Q: What chemical problem does this site pose for a binder?

A: The target, a DUF6221 family protein from Streptomyces, presents strands and loops where aromatic and aliphatic side chains lie among charged ones. A helical minibinder of 63 residues has to cover the greasy parts while accommodating those charges and the exposed backbone. All structures and binding effects here are computed, and however plausible, none is measured.

Q: Here are the sequences.

Target: MDDLVQFLRDRLDEDEQTAARAAGISSDTPASPRWYALLESVKRGWELFTDQRRLVASPLNEFDARHAARHDPARVLAEVDARRQIVDLHGPLHVQGDPITGCTTCSWRDEMDDLHVEWPCPTLRLLGVPDADHPDYREEWRPNA

Starting binder: SDLSPEEVKDNKLILKSQLDVLHQDPGPGHLVIDELQIIEEKAKNHPELQKYVSEIKKIIEAQ

Predicted structure:
């Protein structure tokens, strides 16, 4: 049993839920997943607006506003979707007679040679690094430098 | 009355933020149009501001 993939999916579900709630996607009203950094008054400072004209935050300095807009709910949801596809691509491969489970995407074999990459593979382990401070994270998952 | 150099600088920053929004995503012209029209009136004697106003209007009108 490998807990890393379940750990990854749990963190992606949390990210998705947080972003979807911020965007209002589960409501009957139009979703507002895009955020924009605007300066409308130098005295008031930078502000973060949704595409539905809701004020998300004010005042912000320029760098905070631009950072927040760049990592809006729409972008987070796209990142979650891409990371789920990566997790699915790097599934376990059980070859009969092989004592070590390999990664189906990273491993390969021909008549002359093979490349056996142990599962969970370095790609899966890298995906876990942003959540290395999570209490369920296990240090054995950390990719070797 | 005419804009001070500081006011020209401030309005330029405001217009740059509007242009950045429109480059990020086609379609949010409604977020910027009211402030753009206010700045356009102020910008009559300031070619550097007029340049930004013209660019932003082109993007909005292409939608």
């Amino acid at each position: 049993m490998d807990d890393l993939v379940q750990f990854l999916r749990d963190r992606l579900d949390e990210d998705e839920q947080t972003a979807a709630r911020a965007a209002g996607i589960s409501s009957d009203t139009p979703a507002s997943p895009r955020w924009y950094a605007l300066l409308e008054s130098v005295k008031r400072g930078w502000e973060l607006f949704t595409d539905q004209r809701r004020l998300v935050a004010s005042p912000l300095n320029e760098f905070d506003a631009r950072h927040a807009a760049r990592h809006d709910p729409a972008r987070v949801l796209a990142e979650v979707d891409a990371r789920r596809q990566i997790v699915d691509l790097h599934g376990p491969l059980h070859v009969q007679g092989d004592p070590i489970t390999g990664c189906t995407t990273c491993s390969w074999r021909d008549e002359m040679d093979d490349l056996h990459v142990e599962w969970p593979c370095p790609t899966l382990r890298l995906l876990g690094v942003p959540d290395a401070d999570h209490p369920d994270y296990r240090e054995e998952w950390r990719p070797n430098a | 009355s005419d804009l001070s150099p500081e006011e020209v600088k401030d309005n330029k920053l405001i217009l740059k933020s509007q242009l950045d929004v429109l480059h990020q995503d086609p379609g949010p012209g409604h977020l910027v149009i009211d402030e753009l029209q206010i700045i356009e009136e102020k910008a009559k004697n300031h070619p550097e501001l007029q340049k930004y106003v013209s660019e932003i209007k082109k993007i909005i009108e292409a939608q």

How do they meet?

A: The binder's first helix runs along target Y36, L38, L39, E40, V42 and W46. The following loop and second helix reach target R34, Y36, D51 and R53. Each design is compared with the parent sequence, meaning the best so far. Swaps always refer to the binder.

Q: I only have budget for designs that improve binding. Does I14V/S17H/D25N qualify?

A: It doesn't; predicted binding goes down. In the parent's first helix, I14 rests on target L39 and E40, and S17 hydrogen-bonds to the L39 backbone. Loop residue D25 forms a salt bridge with target R34. The variant has no reliable placement on the target, and the blame can't be divided among the swaps.

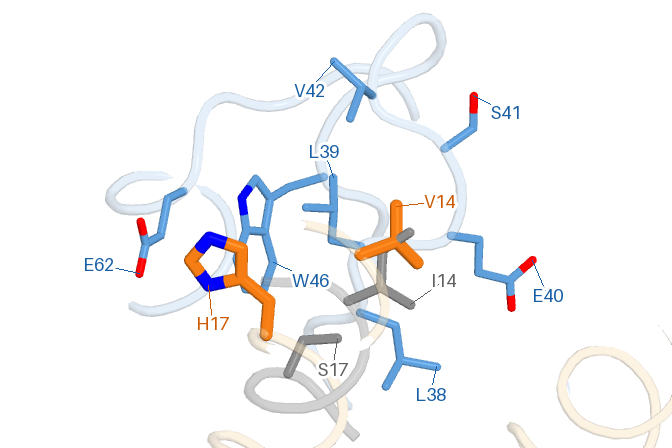
S17H and I14V near target L39, E40 and W46, with old side chains gray, new ones orange and target residues blue. Throughout, dashed lines are the polar contacts of just the one model drawn; only those that persist from model to model count as bonds in the text.

Q: What does S17Y alone do to binding?

A: Nothing notable; predicted binding holds steady. Tyrosine still touches target L39 and W46 but gives up serine's backbone hydrogen bond. Binder Q18 now bonds to the L39 backbone, while binder V21 shifts from target Y36 and L38 to W46. The rearrangement seems to compensate, and the parent sequence stays.

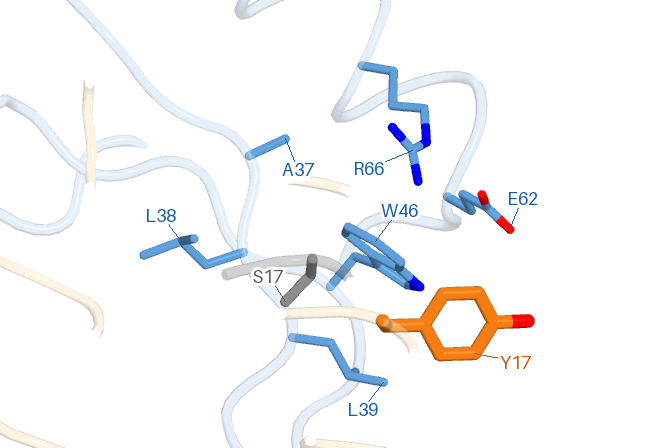
S17Y beside target L38, L39 and W46.

Q: How does P28A affect recognition of the target?

A: Recognition is predicted to improve. This loop position lies against target Y36 as either proline or alanine, so the contacts don't explain the gain. Removing proline's ring may let the loop settle more comfortably. P28A joins the parent sequence.

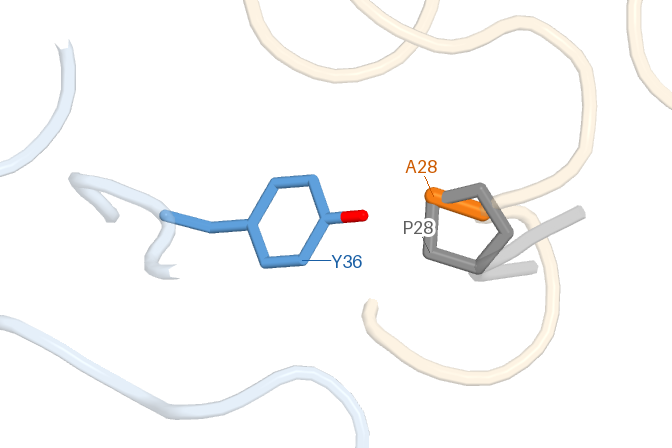
P28A next to target Y36.

Q: Does S17I qualify for my budget?

A: It doesn't; predicted binding falls sharply. Serine fits against target L38, L39 and W46 while bonding to the L39 backbone. With isoleucine, no convincing complex emerges. Its branched side chain cannot make that bond and may sit awkwardly so close to the target's main chain.

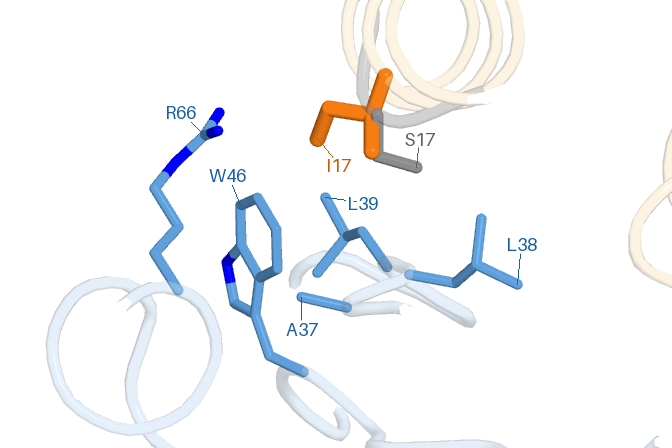
S17I among target L38, L39 and W46.

Q: What does D20Y/V21A/Q24T do to binding?

A: It weakens predicted binding. All three lie in the first helix. Y20 leans on target R66 where aspartate made a salt bridge, and A21 only grazes target A37 and L38 where valine packed on Y36 and L38. Position 24 loses a faint contact, and binder I14 slips off target L39. Thinner hydrophobic packing is a plausible cause, though no swap is isolated.

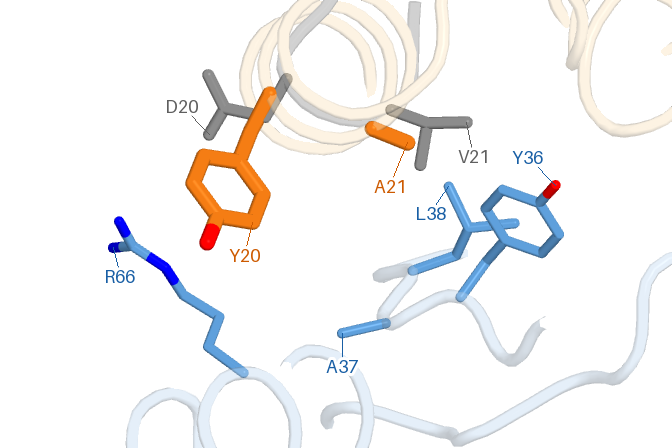
V21A and D20Y with target Y36, L38 and R66.

Q: Can you help me understand the effect of S17F on recognition?

A: Predicted recognition suffers badly. Serine's snug, hydrogen-bonded fit at target L39 gives way to a complex with no dependable arrangement. Phenylalanine is tyrosine without the hydroxyl, so size alone is an unlikely explanation. A polar group may matter here, although tyrosine shows no hydrogen bond of its own and was assessed before P28A.

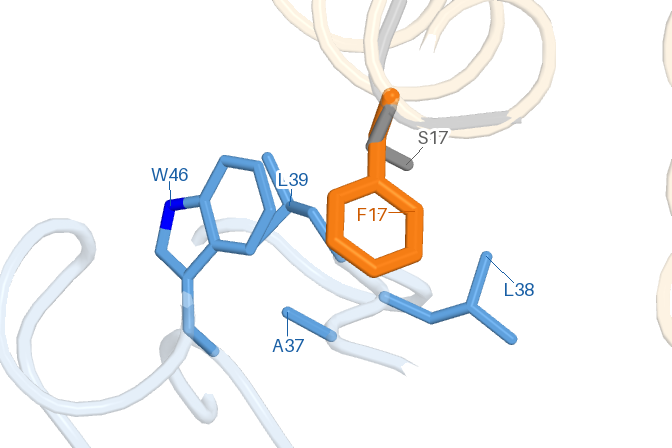
S17F laid onto the earlier design's pose, near target L38, L39 and W46.

Q: Is N11L an improvement worth paying for?

A: It isn't; predicted binding is flat. Neither asparagine nor leucine at this first-helix position keeps hold of the target, so the added hydrophobic surface has no partner.

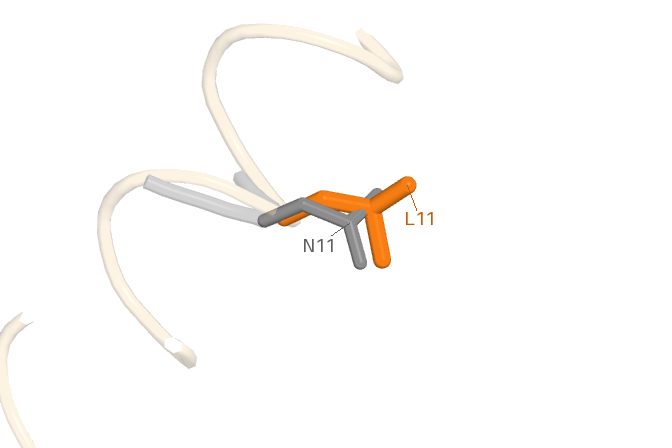
N11L, with no target residue close enough to be drawn.

Q: What does L31W do to binding?

A: It greatly weakens predicted binding. L31, in the second helix, nestles against target Y36, D51 and R53, and its backbone hydrogen-bonds to R53. Tryptophan keeps that bond and reaches target L38, but leaves D51. Binder H30 also loses its hydrogen bond to the D51 backbone, suggesting that the bulky ring displaces its neighbour.

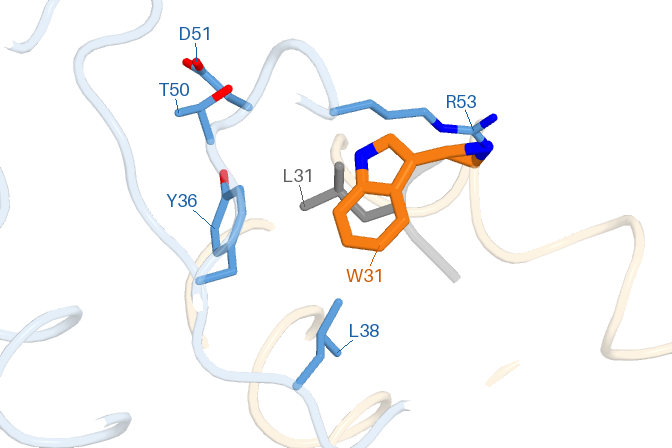
L31W amid target Y36, L38, D51 and R53.

Q: How well is the target recognised with D20H?

A: Predicted recognition looks essentially the same. Histidine trades the salt bridge with target R66 for simple packing against it. That charge pair seems dispensable, perhaps because water competes for both partners. The parent sequence keeps D20.

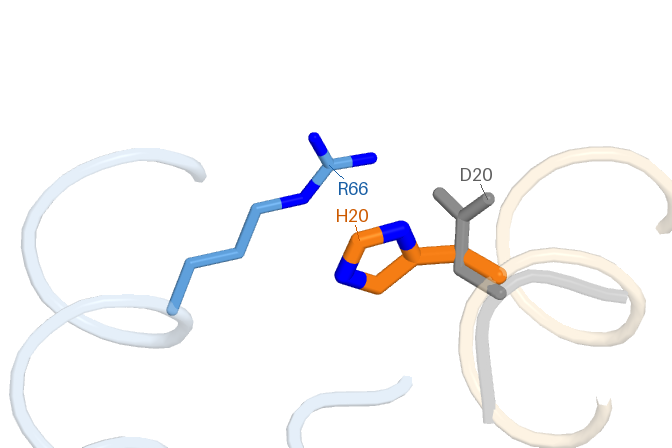
D20H beside target R66.

Q: Does L31F make the cut?

A: It doesn't; predicted binding goes down. Phenylalanine gains target L38 and F49 but loses D51, and binder V21 comes away from L38. The rigid ring may take up room that the first helix needs, so reaching more hydrophobic residues need not mean a better fit.

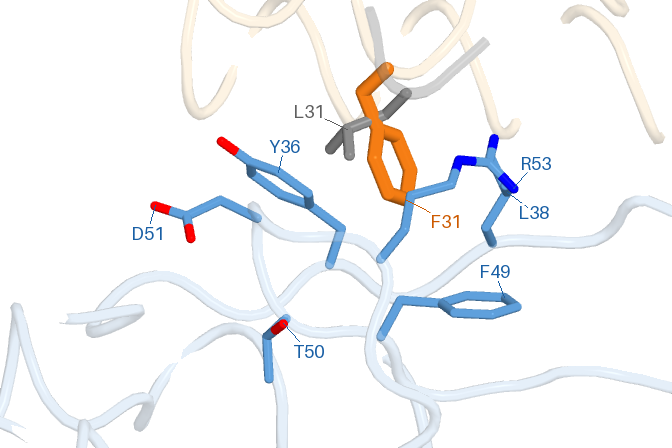
L31F with target Y36, L38, F49 and R53.

Q: What does E35L do to binding?

A: It strengthens predicted binding. The second-helix glutamate only brushes target E40, whereas leucine packs against it. The swap probably helps by removing a negative charge near another and covering the carbon stem of E40. Although binder S17 loses touch with target L38, E35L enters the parent sequence.

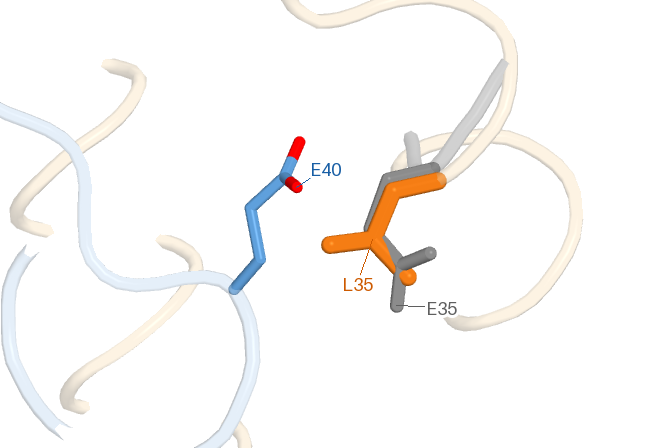
E35L next to target E40.

Q: I wonder how L31K affects recognition.

A: Predicted recognition suffers severely. Lysine still touches target Y36 and D51 and adds a hydrogen bond to the D51 backbone, but binder H30 loses its own bond there. Packing on target R53 goes too, as does binder I14's contact with target E40. A positive charge is probably costly in this partly greasy hollow beside an arginine.

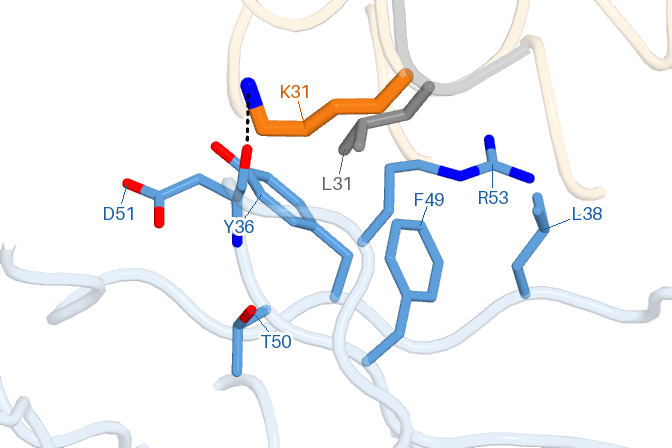
L31K near target Y36, D51 and R53.

Q: Does K16E/G29Y/L31M earn a place in my budget?

A: It doesn't; predicted binding is flat. Positions 16 and 29, in the first and second helices, have no lasting target contact before or after. Methionine keeps leucine's partners and adds target L38, F49 and T50. Either that wider reach brings little or the other swaps offset it. None is carried forward.

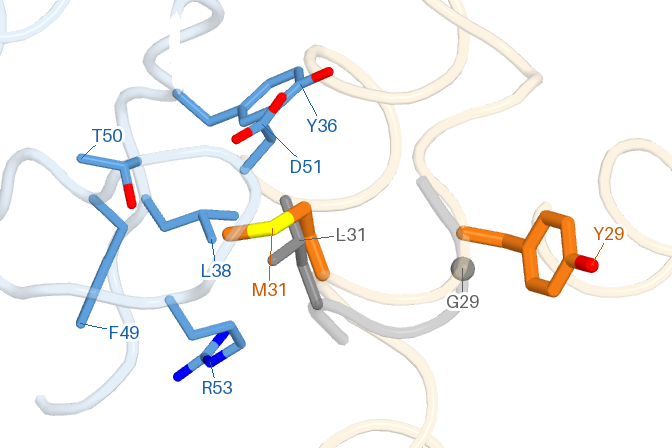
L31M and G29Y, with target Y36, L38, F49 and R53.

Q: What does I14Y/A28S/L31I do to binding?

A: It weakens predicted binding drastically. The swaps alter three packing sites: I14 on target L39 and E40, A28 on Y36, and L31 among Y36, D51 and R53. No trustworthy bound arrangement results, so bulk at 14, polarity at 28 and altered branching at 31 all remain suspects.

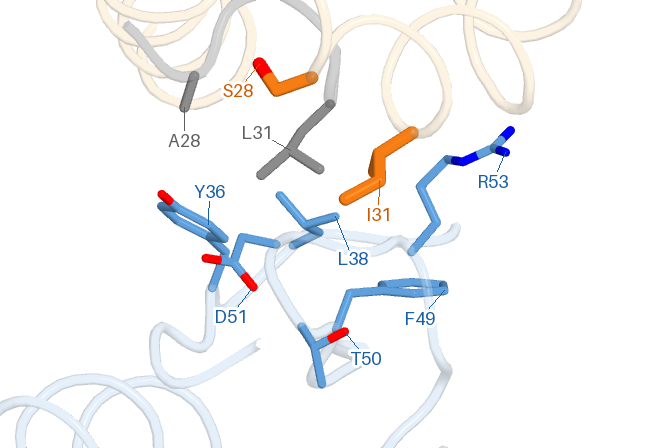
L31I and A28S, with target Y36, D51 and R53.

Q: What happens to recognition with H23S/Q24D/L31M?

A: Recognition is predicted to improve. Methionine again spreads across target Y36, L38, F49, T50, D51 and R53, keeping the backbone bond to R53. Positions 23 and 24, at the end of the first helix, hold no steady target contact in either form, though they could influence the adjoining loop. Since methionine brought no net gain with different companions, the credit belongs to the combination. All three enter the parent sequence.

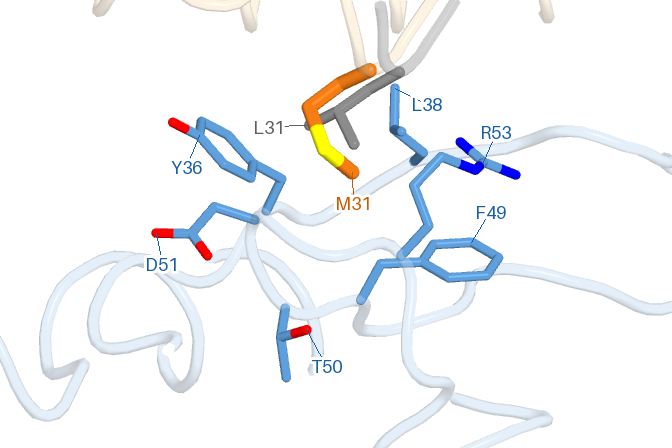
L31M among target Y36, L38, F49, T50, D51 and R53.

Q: Does M31Q qualify as an improvement?

A: It doesn't; predicted binding drops steeply. Glutamine adds hydrogen bonds to target R53 and the D51 backbone, but of methionine's packing only Y36 survives. Binder H30 loses its bond to D51, binder D25 stops packing on Y36, and binder D20 comes close to the like charge of target E62. Glutamine resembles methionine in size, so polarity is the likely trouble.

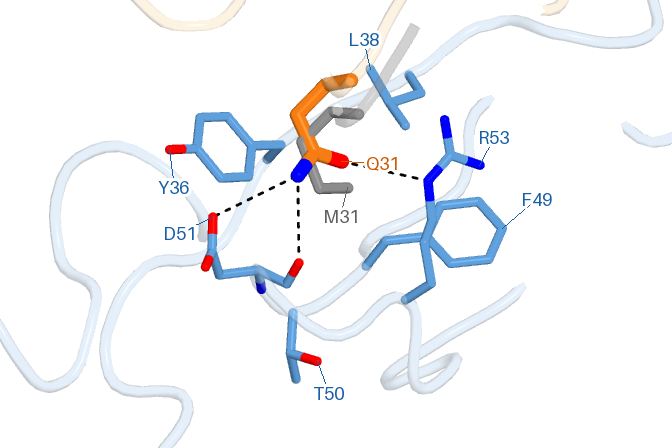
M31Q with target Y36, F49, D51 and R53.

Q: What does L35H do to binding?

A: Nothing notable; predicted binding holds steady. Histidine packs on target E40 as leucine does and adds a hydrogen bond to it, while binder L13 picks up target V42. Their similar performance suggests that covering E40 without a negative charge is what counts. L35 stays.

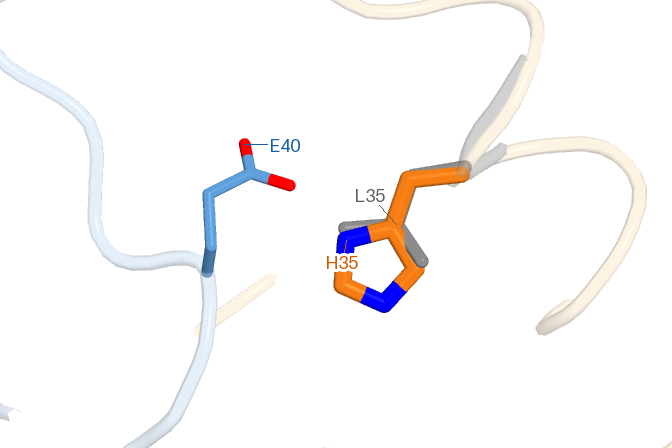
L35H beside target E40.

Q: Which design is best overall?

A: The one carrying H23S/Q24D/P28A/L31M/E35L. It is predicted to bind far better than the starting design, and its interface is modelled with confidence.

Final binder: SDLSPEEVKDNKLILKSQLDVLSDDPGAGHMVIDLLQIIEEKAKNHPELQKYVSEIKKIIEAQ

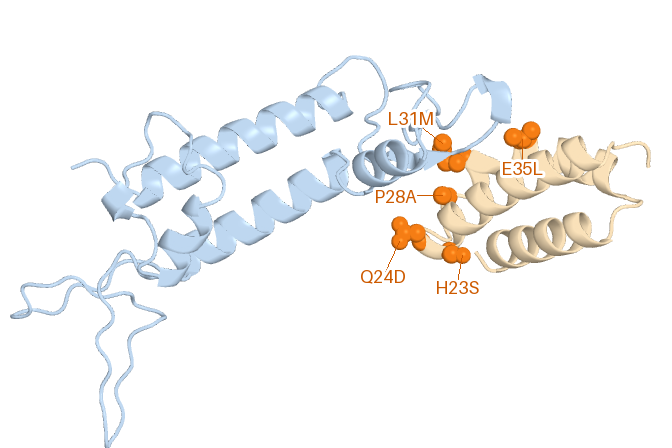
The whole final complex, with the target pale blue, the binder pale orange and side chains that differ from the start as orange spheres.

Q: What does this target want from a binder?

A: The predictions favor a flexible, nonpolar side chain, methionine or leucine, at binder position 31, against target Y36, D51 and R53. Aromatic rings, lysine and glutamine all fare worse there, and tryptophan, lysine and glutamine each cost binder H30 its bond to the D51 backbone.

At binder position 17, they favor serine bonded to the target L39 backbone. Tyrosine is tolerated, but isoleucine and phenylalanine are best avoided. Alanine is preferred to proline at 28, beside target Y36, and leucine or histidine to glutamate at 35, facing target E40.

Binder I14 and V21 supply hydrophobic packing along target L38, L39 and their neighbours, and binder D25 pairs with target R34. These seem worth keeping, though they are only ever changed alongside other swaps. The salt bridge from binder D20 to target R66 looks optional, and added contacts bring no predicted gain when they disturb the fit around them.